# Side-chain swaps in a minibinder against a pinta-like retinol-binding protein

The surface this binder covers is a mostly helical patch on retinol-binding protein pinta-like from Chrysomelidae, the leaf beetles. Two stretches of the target chain form it, mixing exposed hydrophobic side chains with polar groups and accessible backbone.

Target sequence: MSEKYIFELGAEAEEYAKENLNETEETREKALNEIHAWLTEEKTNLNARLEPRYILPFLRQSKFNIEEAKTKIINYYNLRRDNAKWFTDRDPTNPELAEIIKVGVFIPLRKLYKNQVVFLIRTAAHDPKKHSQENVFKVDHMILDIAALFEFEMAHIYGAISIFDMNGVTAYHAKQLTPGIVKRSVTAWGNYHTTSKNYDFINSPTYLNVILNIFKSFMSEKMKRCTRVHTKGIESLHQIVNKEILPEEYGGNDGKLEDLINYWYEKLVNKRDWLLEDEKYRAD

Starting binder, 87 residues: SEDEEIAALSKEEAEALVEWNFQHLEYLIEEKKKQPKGSKRGKIIIKYMIQLVALIEKTLLIQGIYDKYKDKYNELRDQVIELIKKS

One target stretch includes Y172, K175 and P179, and the other runs from T206 and Y207 through V210 and I214 to F218. The binder lays three helices against them. Structures and outcomes are computed rather than measured, with each swap judged by its predicted interface. Every mutant is built on, and compared with, the incumbent, meaning the best design so far.

## 1. E5D and L28K

Together, E5D and L28K leave computed binding about where it was. In binder helix 1, the shorter D5 keeps the hydrogen bonds to target T206 and still touches Y207. In helix 2, K28 trades leucine's hydrophobic contact with target I214 for a hydrogen bond to S217. The swaps could each be neutral or could offset one another. The starting design remains the incumbent.

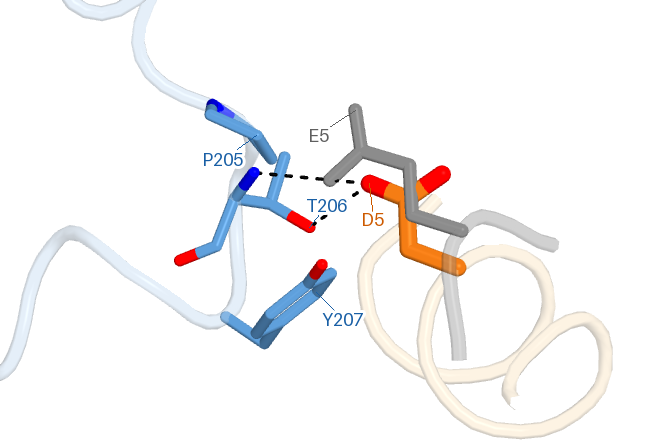
E5D beside target P205, T206 and Y207, with the old side chain gray, the new one orange and target residues blue. These views use one predicted model apiece and draw its polar contacts as dashes; the text goes by what most predictions agree on, which may be fewer bonds.

## 2. Y27K

The Y27K mutant is predicted to bind more weakly. From helix 2, the binder's tyrosine rests against both P179 and F218 of the target, whereas lysine keeps only P179. A broad ring suits proline and phenylalanine neighbours, and a flexible, charged chain is probably a poor substitute. Y27 stays.

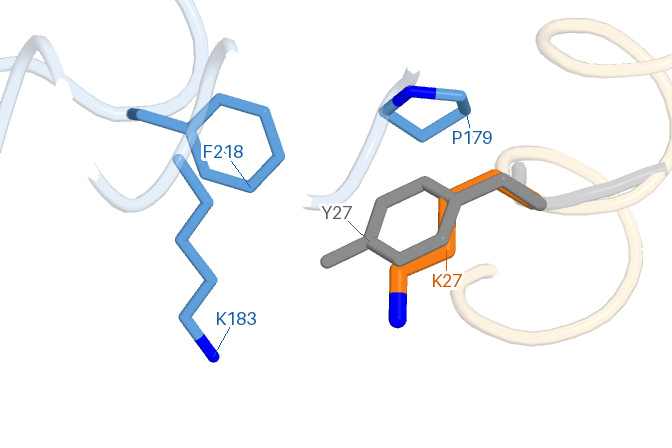
Y27K shown with target P179, K183 and F218.

## 3. L9F and E12D

Combining L9F with E12D gives a predicted gain. Binder position 9, in the loop after helix 1, lies against target Y207 as either residue, while position 12 in helix 2 only grazes target Y172 before and after. Nearby, binder E5 gains a hydrogen bond to the backbone of Y207, although binder I6 and L55 lose touch with that tyrosine.

The binder may be settling differently around Y207, but neither swap can be credited alone. Both enter the new incumbent.

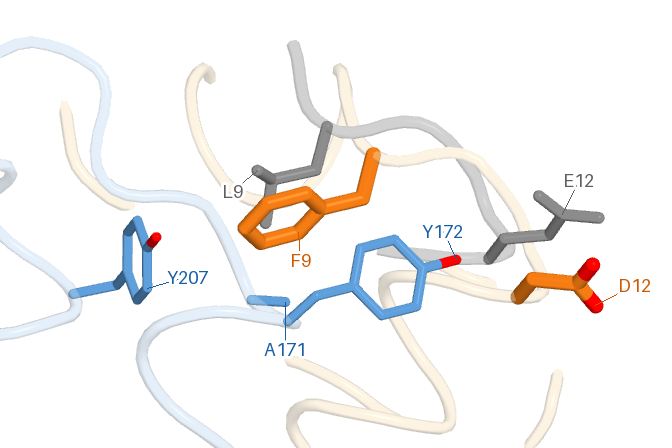
L9F and E12D with target A171, Y172 and Y207.

## 4. F9I

With F9I, the design ranks about the same. Isoleucine hardly reaches target Y207, but binder I6 regains its contact there, and binder E13 adds a hydrogen bond to the backbone of target A171. Such adjustments may compensate, suggesting that an aromatic ring at position 9 is not essential. The incumbent keeps F9.

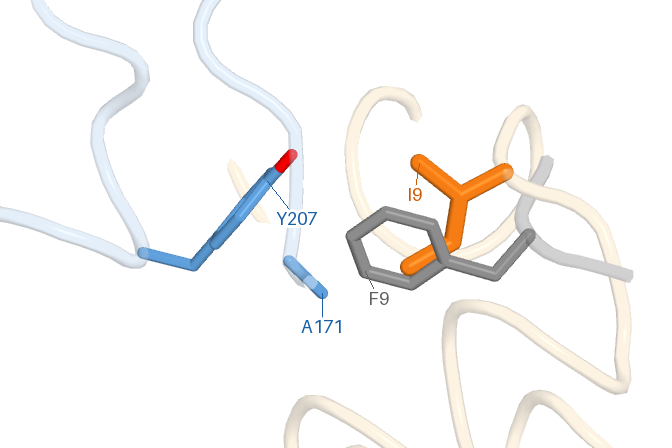
F9I near target A171 and Y207.

## 5. A16D

Computed binding goes down with A16D. The small alanine in binder helix 2 sits against target Y172. Aspartate instead forms a salt bridge with target K175, while binder E19 loses its own bridge to that lysine and binder E13 loses contact with Y172. The new charge seems merely to replace an existing ion pair at the cost of packing, so A16 is retained.

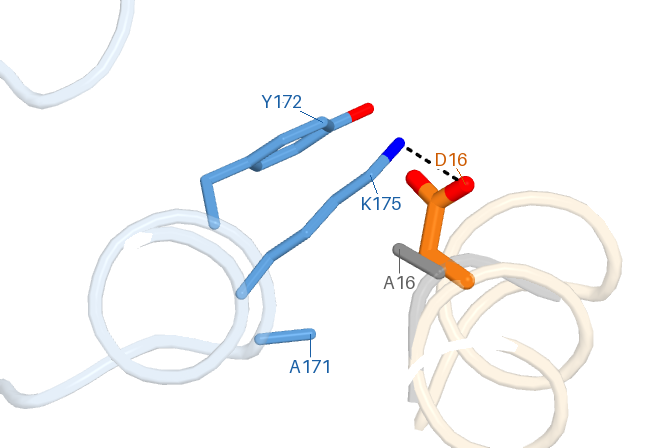
A16D alongside target A171, Y172 and K175.

## 6. Y27V

Y27V ranks lower than the incumbent. Like lysine, valine touches target P179 but misses F218, and binder A16 also slips away from target Y172. Since a charged and a hydrophobic replacement both fall short, the likely requirement is a side chain with the reach and shape to span P179 and F218. The swap is dropped.

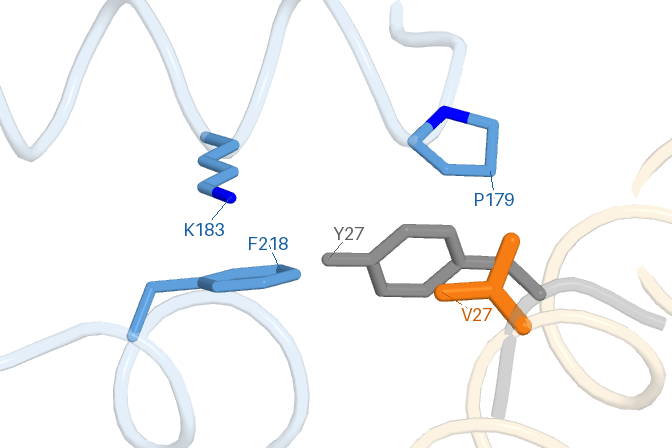
Y27V with target P179, K183 and F218.

## 7. K40P

K40P makes no appreciable difference to predicted binding. Neither lysine nor proline at this position in binder helix 3 holds a lasting contact with the target. Proline can disrupt a helix, but any such cost does not show in this comparison. The incumbent is unchanged.

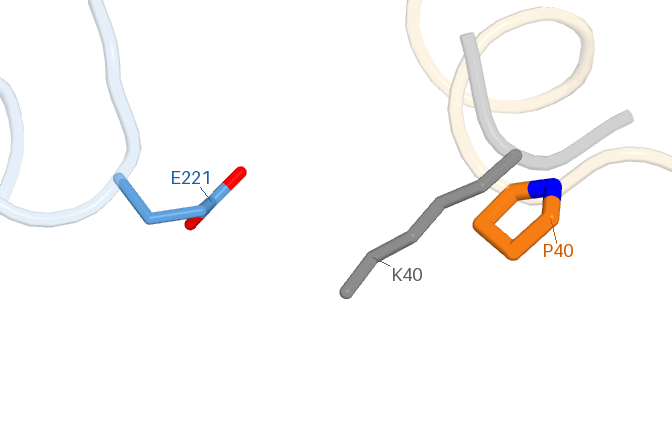
K40P shown with target E221.

## 8. W20F

The W20F mutant ranks level with the incumbent. Tryptophan in binder helix 2 hydrogen-bonds to the backbone of target A174 and L177 and lies against A174, K175, L208 and I211. Phenylalanine keeps much of that packing but has no side-chain donor. The tie suggests that those hydrogen bonds bring little net benefit. The swap is not carried forward.

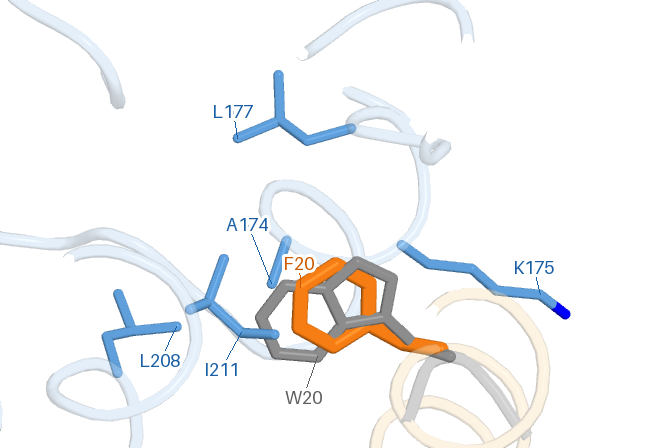
W20F among target A174, K175, L177, L208 and I211.

## 9. L55Q

L55Q is predicted to bind more tightly. In binder helix 3, leucine offers a hydrophobic contact with target V210, whereas glutamine hydrogen-bonds to the backbone of target Y207. Its amide can satisfy a polar backbone group as leucine cannot, which plausibly accounts for the gain. This mutant becomes the incumbent.

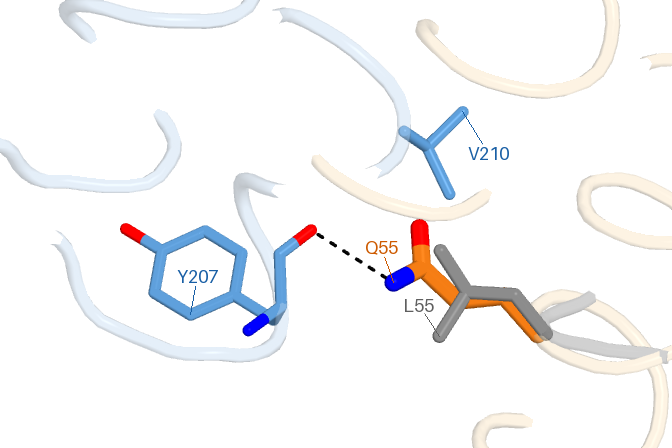
L55Q next to target Y207 and V210.

## 10. W20T

Computed binding goes up with W20T. The binder's threonine touches only target K175, giving up tryptophan's backbone hydrogen bonds and its packing against target A174 and I211.

The contacts alone do not explain this. One possibility is that a bulky ring hinders the seating of helix 2, which would also fit the tie with phenylalanine, although that was tested before L55Q. T20 joins the incumbent.

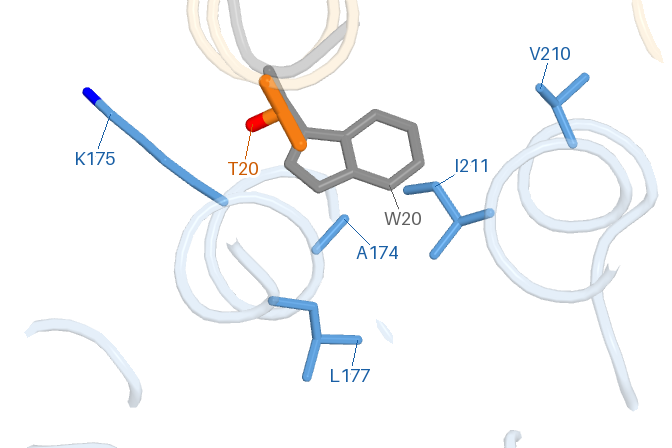
W20T with target A174, K175, L177, V210 and I211.

## 11. E2I

Predicted binding holds steady with E2I. Near the start of binder helix 1, glutamate touches target Y207 and hydrogen-bonds through its own backbone to T206. Isoleucine loses that bond but leans on both residues. The exchange of polar for nonpolar contact appears roughly even, and E2 stays.

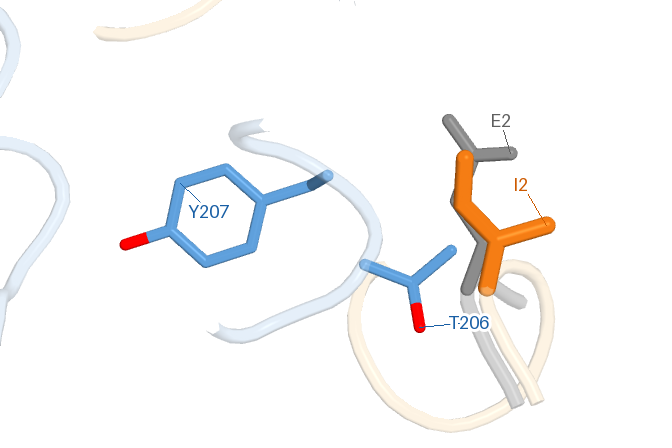
E2I beside target T206 and Y207.

## 12. L28A

L28A brings a predicted gain. Alanine in binder helix 2 gives up leucine's contact with target I214 and makes no persistent contact of its own. Meanwhile, binder Y48 shifts its packing from target N213 to I214.

Trimming position 28 may let helix 3 fit better. That would be consistent with the long lysine bringing no gain, though it came paired with E5D. A28 is carried forward.

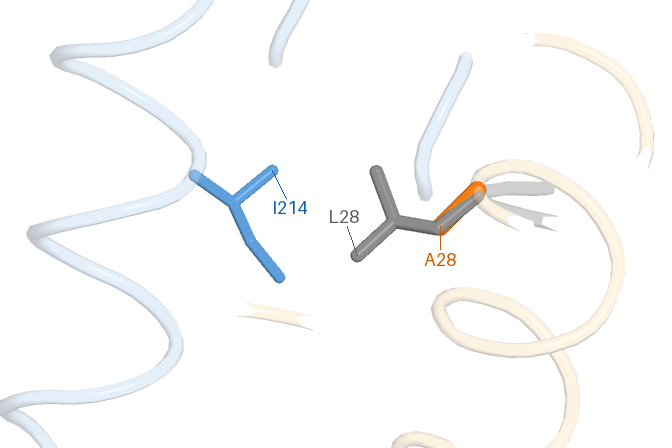
L28A shown with target I214.

## 13. Y48L

The Y48L mutant ranks higher. Tyrosine in binder helix 3 contacts target I214 and S217, while leucine settles against N213 and I214. A compact aliphatic side chain may fit this face of the target helix better. Farther away, binder E13 gains hydrogen bonds to target A171 and Y172, so a broader adjustment could also contribute. The incumbent takes on L48.

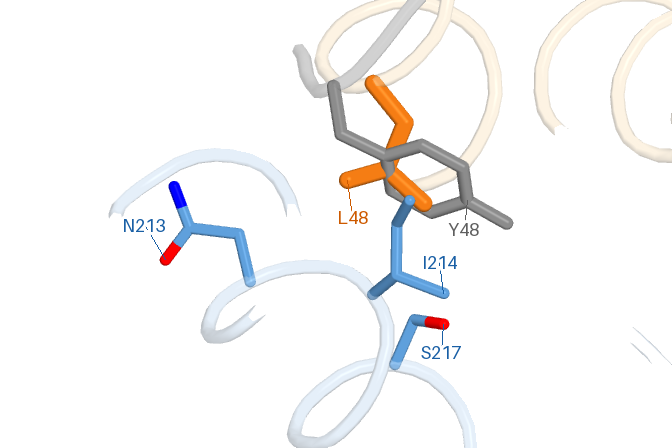
Y48L with target N213, I214 and S217.

## 14. Q23I and Q35M

Pairing Q23I with Q35M yields neither a predicted gain nor a loss. In binder helix 2, Q23 touches target T178 and P179, and isoleucine retains only P179. Binder position 35 lies in a loop and has no stable target contact as either residue. Neither swap is adopted.

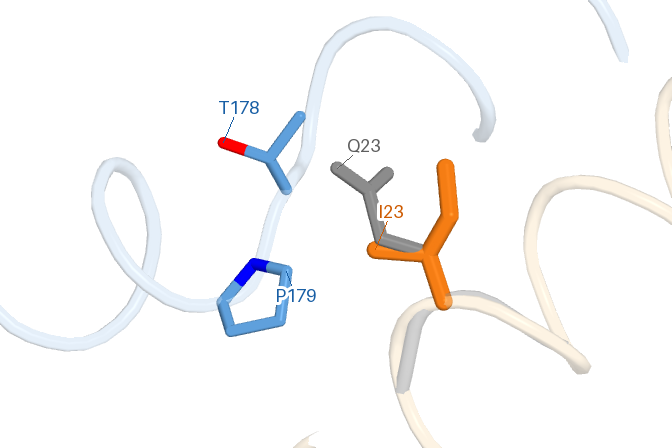
Q23I beside target T178 and P179.

## 15. D12V

D12V leaves the ranking essentially unchanged. In the current incumbent, binder D12 both touches target Y172 and hydrogen-bonds to it. Valine keeps the contact without the bond, and binder E13 loses its backbone hydrogen bond to the same tyrosine, while binder L52 picks up target I214. Those polar links seem dispensable or readily offset. The incumbent keeps D12.

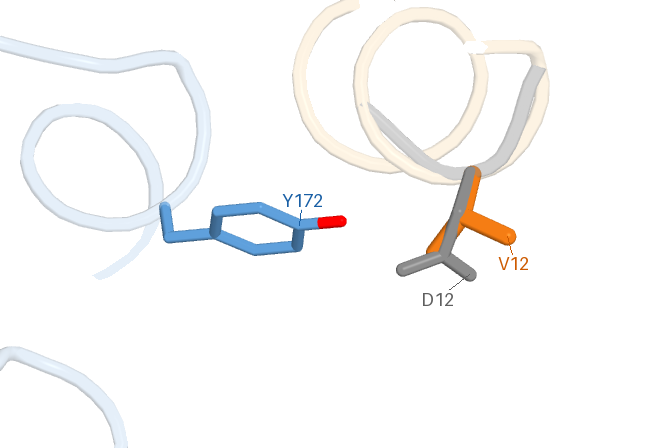
D12V next to target Y172.

## The resulting design

The best design is the mutant from step 13, carrying L9F, E12D, W20T, L28A, Y48L and L55Q. It ranks far higher than the start, and its interface is predicted with confidence.

Final sequence: SEDEEIAAFSKDEAEALVETNFQHLEYAIEEKKKQPKGSKRGKIIIKLMIQLVAQIEKTLLIQGIYDKYKDKYNELRDQVIELIKKS

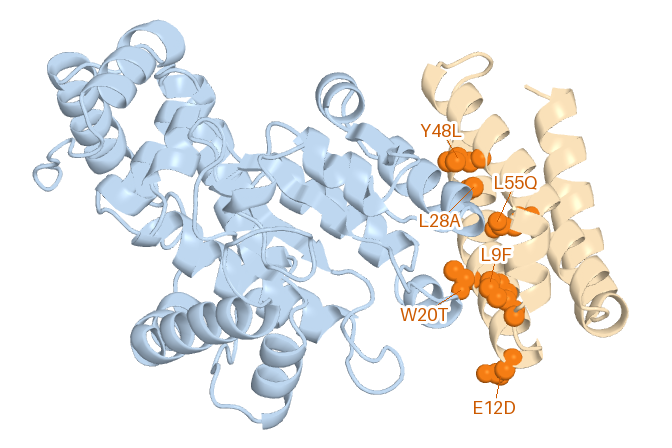
The whole final complex, with the target pale blue, the binder pale orange and side chains that differ from the start as orange spheres.

## What this target wants from a binder

The predictions favor a binder that engages both stretches of the patch. Around target T206 and Y207, binder E2, F9 and L17 supply packing, while E5 and Q55 hydrogen-bond to the target backbone. The clearest preference here is glutamine over leucine at position 55. Along the adjoining target helix, binder L48 and L52 cover I214 and V210, with leucine preferred to tyrosine at 48. Binder Q51 and R41 add hydrogen bonds to target N213 and S217, though neither position is varied.

On the other stretch, the predictions favor tyrosine at binder position 27 to link target P179 with F218, and alanine at 16 against target Y172, leaving binder E19 paired with target K175. Small side chains do best at binder positions 20 and 28, threonine and alanine respectively, even though they touch less of the target themselves. Binder positions 2, 9, 12, 23, 35 and 40 appear more tolerant.

The choices to avoid, on these predictions, are replacements at 27 that lose target F218, an aspartate at 16 that competes for target K175, and extra bulk at 20, 28 or 48.